# Side-chain replacements in a minibinder against a *Necator americanus* protein

The target was the mesencephalic astrocyte-derived neurotrophic factor homolog of *Necator americanus*.

Target sequence: MLASVPVLFLMVGYVLAQQKPCEVCVKVLTDAMAKVPDKDKSSPDSIAKVIREHCKDARNKDHKFCFYIGALPESATSIMVDVSKPLSWSMPAEKVCEKLKSKDAQICELKYDKPLDWKNIDLKKMRVKELKNILNEWGEVCKGCTEKSEFVKRIEELKPKYVKEEL

Starting binder sequence: DSPEEIFEELFEEFAAGRPEDIERNFRAFLRNFRERLEAQGYSREEAKGLFGQYFWFSIDEDEERYAAIIEEFFA

All structures and effects described here came from computation, and none was measured experimentally.

## Round 1: E8F/G49Y/W56H/F57Y

E8F/G49Y/W56H/F57Y gave a large predicted loss against the starting design, which remained the reference. The variant could not be placed reliably on the target. In the reference, binder Trp56 in helix 3 hydrogen-bonded to the backbone of target Trp89 and lay against Trp89, Met91 and Pro92, while binder Phe57 met target Pro92 and Lys95. Histidine would cover less of this nonpolar patch, and tyrosine at 49 might crowd target Ser90, but neither effect was isolated.

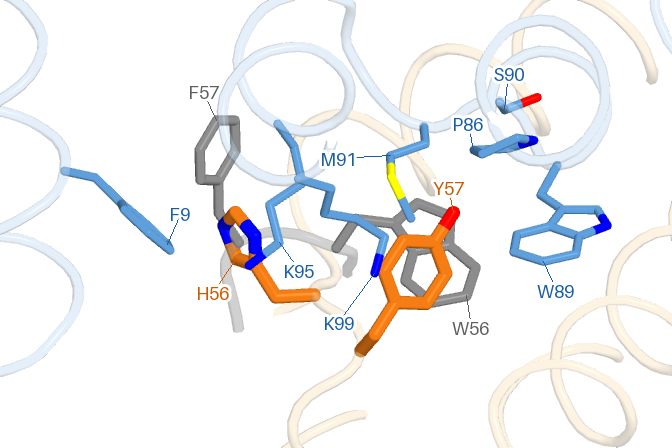
W56H/F57Y laid onto the reference pose near target Trp89, Met91 and Lys95, with old side chains gray, new ones orange and target residues blue. In every panel, a dashed line is a polar contact in that particular model; some don't hold up in repeat predictions, and the text doesn't count them.

## Round 2: E45D/F57M

E45D/F57M was predicted to be beneficial and became the reference. Shortening binder residue 45 removed its contact with target Asp38, possibly easing repulsion between like charges. Binder Met57 kept the contact with target Pro92 but not with Lys95. As the binder shifted, its Trp56 left Pro92 and gained a backbone hydrogen bond to Lys95. Either replacement could have produced the gain.

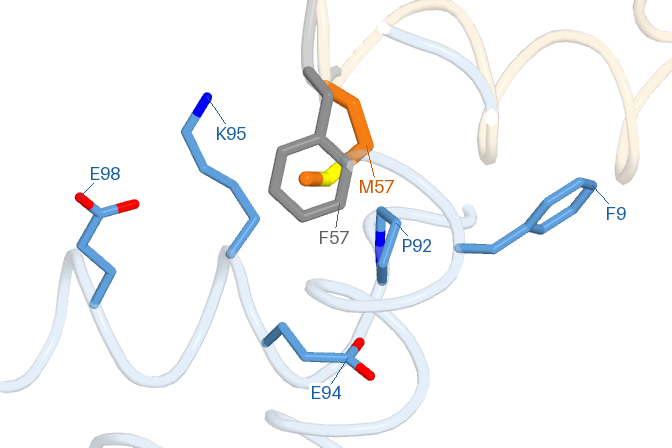
F57M beside target Pro92, Glu94 and Lys95.

## Round 3: I6V/G49T/E63L/E71M

Predicted affinity increased with I6V/G49T/E63L/E71M, which was carried forward. In binder helix 4, Leu63 traded a salt bridge to target Lys99 for packing against the same residue, whose hydrocarbon stem can suit a nonpolar partner. Binder Met71 reached target Ser42 and Trp89, whereas Glu71 had no stable contact in the reference. The pose moved again, returning binder Trp56 to target Pro92. Binder Val6 made no lasting contact, and Thr49 only grazed target Ser90. Added nonpolar packing was therefore a plausible, though unisolated, cause.

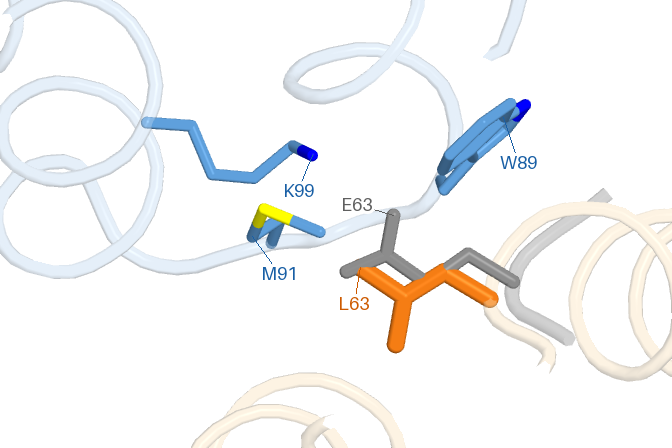
E63L with target Trp89, Met91 and Lys99.

## Round 4: I70Y

I70Y produced a predicted gain and was retained. Binder Ile70, in helix 4, had not engaged the target consistently. Tyr70 packed against target Trp89 and hydrogen-bonded to its backbone and to Ser90, while binder Met57 gained contact with target Lys95. Tyrosine probably suited this site because it combines a ring for packing with a hydroxyl that can reach nearby polar groups.

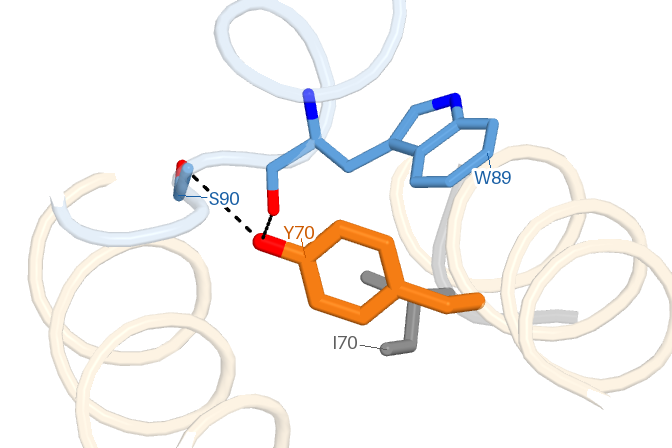
I70Y next to target Trp89 and Ser90.

## Round 5: W56I/M57T/E64Q/A67W

W56I/M57T/E64Q/A67W was computed to be highly unfavorable and was discarded. No dependable complex was obtained, so the explanation rested on the reference. Isoleucine lacks the broad ring and side-chain donor of binder Trp56, and threonine has less reach than Met57. Glutamine could not preserve the salt bridge that binder Glu64 by then formed with target Lys85. Tryptophan might also not fit where binder Ala67 met target Trp89.

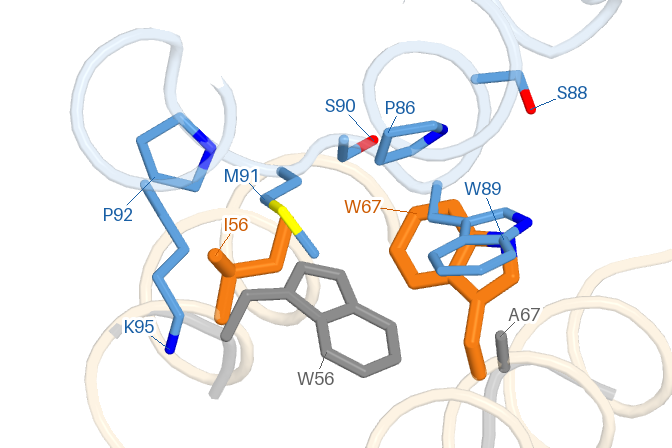
W56I/A67W laid onto the reference pose around target Trp89, Met91 and Pro92.

## Round 6: G52K/I59M/L63V/E64D

A large predicted loss followed G52K/I59M/L63V/E64D, and the reference stood. The binding mode became uncertain. Binder Gly52 in helix 3 had lain just at the edge of target Trp89, Ser90 and Pro92, perhaps leaving no room for lysine. The shorter Val63 and Asp64 might have fallen short of target Lys99 and Lys85, respectively. Binder Ile59 had bonded to target Lys95 through its backbone, which methionine could also supply.

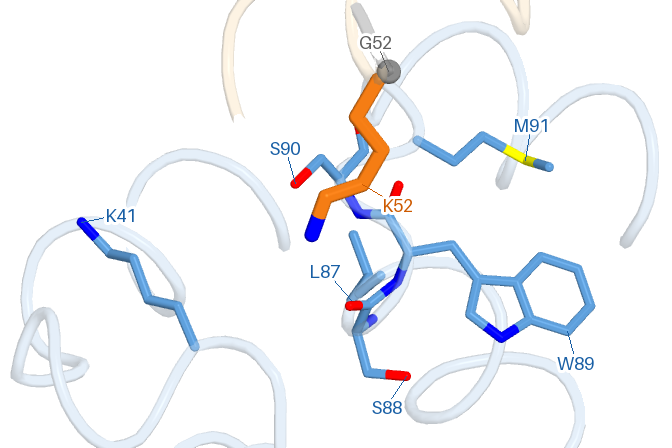
G52K laid onto the reference pose near target Ser88, Trp89 and Ser90.

## Round 7: K48R/G52R/Y70F/M71E

K48R/G52R/Y70F/M71E was predicted to be strongly deleterious and was not kept. This variant also lacked a credible pose. It again put a long, charged side chain at binder position 52, and it altered Lys48, which had hydrogen-bonded to target Ser42. It further removed the hydroxyl of binder Tyr70 and placed a charge where Met71 had rested on target Trp89. Any of these could have contributed.

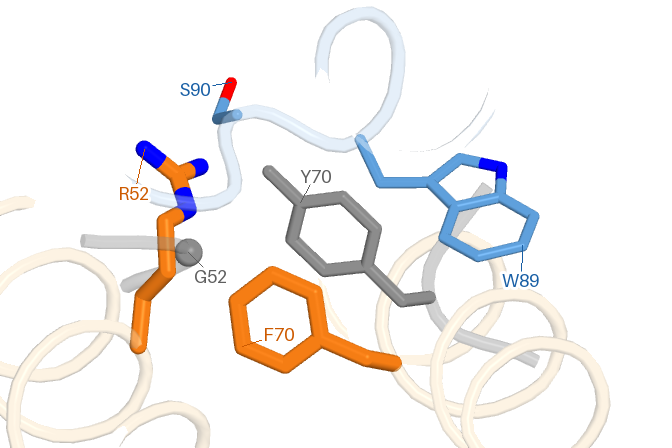
G52R/Y70F with target Trp89 and Ser90.

## Round 8: E46D/T49R/Y70F/M71E

Predicted affinity decreased sharply with E46D/T49R/Y70F/M71E, which was rejected. In a shifted pose, binder Phe70 still packed on target Trp89 but lacked the hydrogen bonds of tyrosine, and Glu71 only brushed target Lys85 and Trp89. Binder Glu64 lost both of those partners, and Met57 lost target Lys95. Contacts at binder positions 46 and 49 stayed absent or marginal. This pattern suggested that Tyr70 and Met71 together helped seat helix 4.

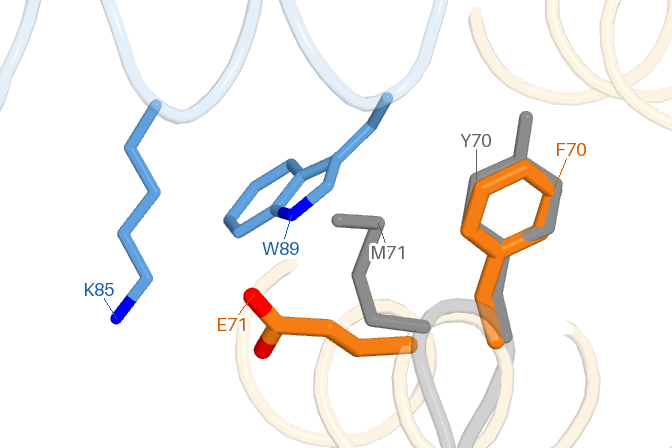
Y70F/M71E near target Lys85 and Trp89, with the old binder laid onto the new pose.

## Round 9: I22K/Y66F

I22K/Y66F was predicted to be neutral, leaving the reference in place. Neither binder position, in helices 2 and 4 respectively, had a persistent target contact before or after replacement.

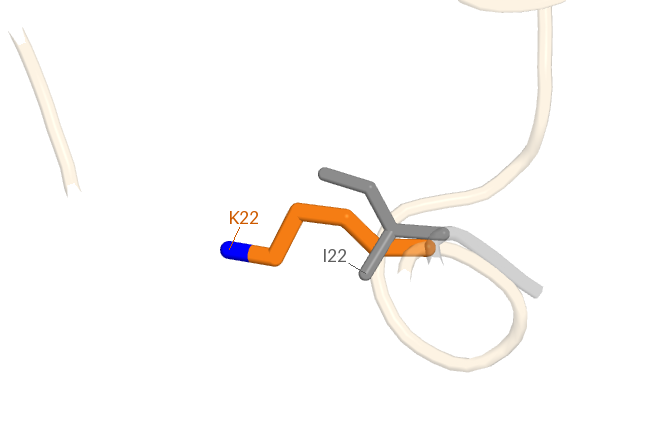
I22K, with no target residue close enough to be drawn.

## Round 10: E23D/E35D

E23D/E35D was predicted to be harmless but offered no gain and was not adopted. Both replacements preserved negative charge at binder helix 2 positions that did not engage the target.

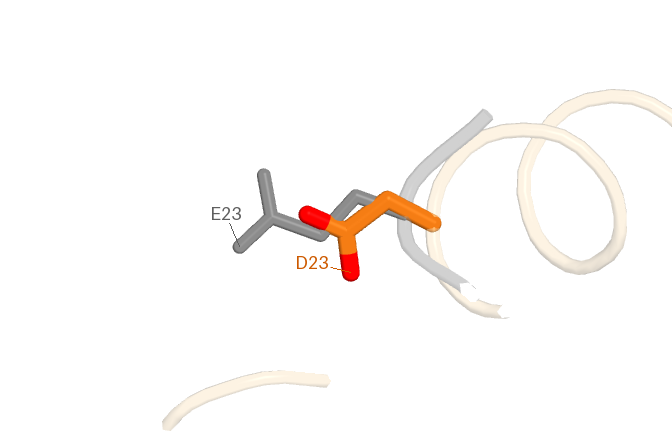
E23D, with no target residue in range.

## Round 11: A67S

A67S was computed to be unfavorable, so alanine was retained. Binder Ser67 packed against target Trp89 as Ala67 had, and the contacts alone did not explain the loss. A hydroxyl may be costly to bury against the indole ring, and serine is also less favorable than alanine in a helix.

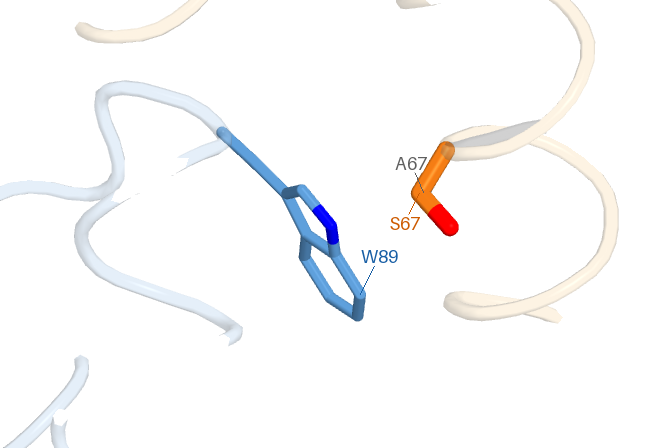
A67S against target Trp89, with the old binder laid onto the new pose.

## Round 12: E72D

E72D left predicted affinity essentially unchanged and was not carried forward. Although it neighbored Met71 in binder helix 4, residue 72 made no sustained target contact as either acid.

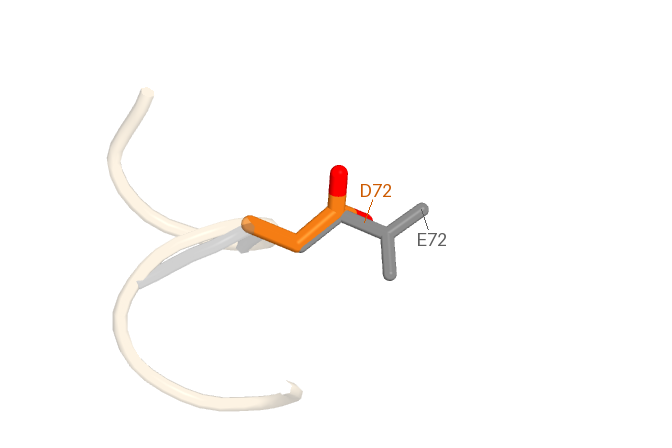
E72D, with no target residue near enough to show.

## Round 13: E12A

The predicted effect of E12A was neutral, and the reference was kept. Binder position 12, in helix 1, remained outside the interface. Binder Met57 lost its contact with target Lys95, which suggested that this contact contributed little.

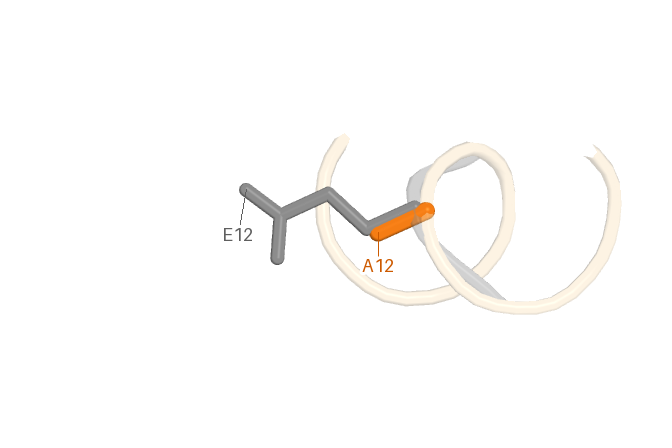
E12A, with no target residue close enough to appear.

## Round 14: I59V/D60S/L63P/A67T

I59V/D60S/L63P/A67T was predicted to be very harmful and was dropped. In the binder loop, Val59 kept the backbone hydrogen bond to target Lys95, but Ser60 lost the salt bridge that Asp60 had made to it. Binder Pro63 scarcely reached target Lys99 and may have distorted helix 4. Thr67 still met target Trp89, though with a hydroxyl, as in round 11. Binder Trp56 and Met57 also let go of Lys95, and Glu64 lost its salt bridge to target Lys85. The loss could not be assigned to one replacement.

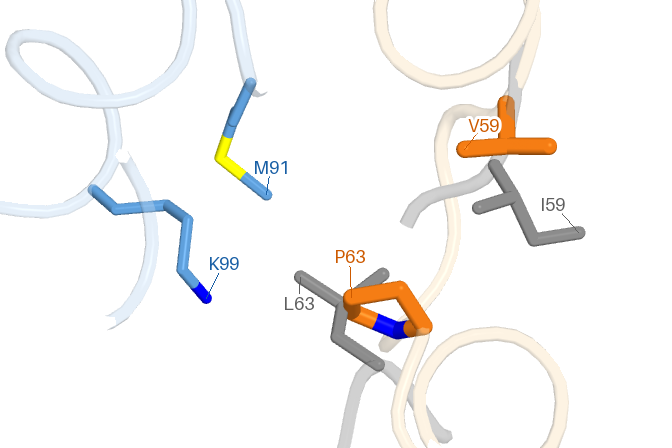
L63P/I59V near target Met91 and Lys99.

## Round 15: I22K

I22K alone was predicted to be neutral and was not adopted. As in round 9, the added charge in binder helix 2 found no regular partner on the target.

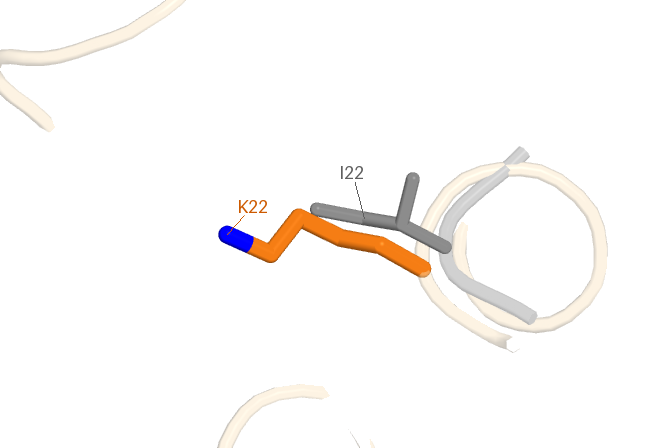
I22K, with no target residue within drawing distance.

## Round 16: D1M/F29L

D1M/F29L brought no appreciable predicted change, and the reference was unaltered. Neither the binder's first residue nor position 29 in helix 2 held a target contact. Binder Met57 again parted from target Lys95 without evident cost.

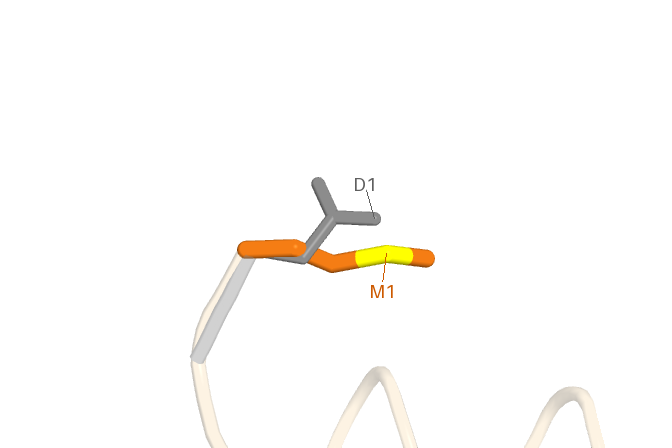
D1M, with no target residue nearby to draw.

## Best design and target preferences

The best design emerged from round 4 and carried I6V/E45D/G49T/F57M/E63L/I70Y/E71M. Its interface was modelled with confidence, and its predicted gain over the starting design was large.

Final binder sequence: DSPEEVFEELFEEFAAGRPEDIERNFRAFLRNFRERLEAQGYSRDEAKTLFGQYFWMSIDEDLERYAAIYMEFFA

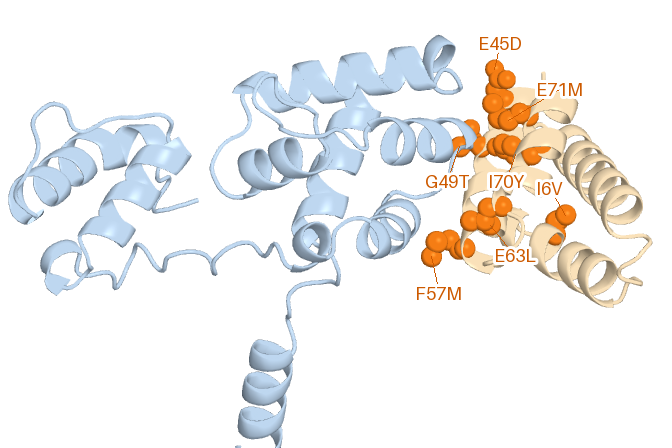
The final complex, with the target pale blue, the binder pale orange and side chains that differ from the start as orange spheres.

The predictions favored a binder that used helices 3 and 4 to surround target Trp89 and the adjoining Ser90, Met91 and Pro92 loop. The clearest preferences, each from a single replacement, were for a hydrogen-bonding aromatic residue, tyrosine, at binder position 70 and for small, nonpolar alanine at 67. Combined replacements supported a large aromatic residue at 56 and nonpolar side chains at 57, 63 and 71.

Polar contacts bordered this patch. Binder Asp60 and Glu64 paired with target Lys95 and Lys85, the binder backbone at 56 and 59 bonded to Lys95, and binder Lys48 bonded to target Ser42.

The predictions argued against a hydroxyl at binder position 67. Less certainly, because they were tested only in combination, they disfavored long side chains at 52, smaller ones at 56, proline at 63, removal of the charge at 60 or 64, and Y70F together with M71E. Replacements confined to positions outside the interface brought no predicted benefit.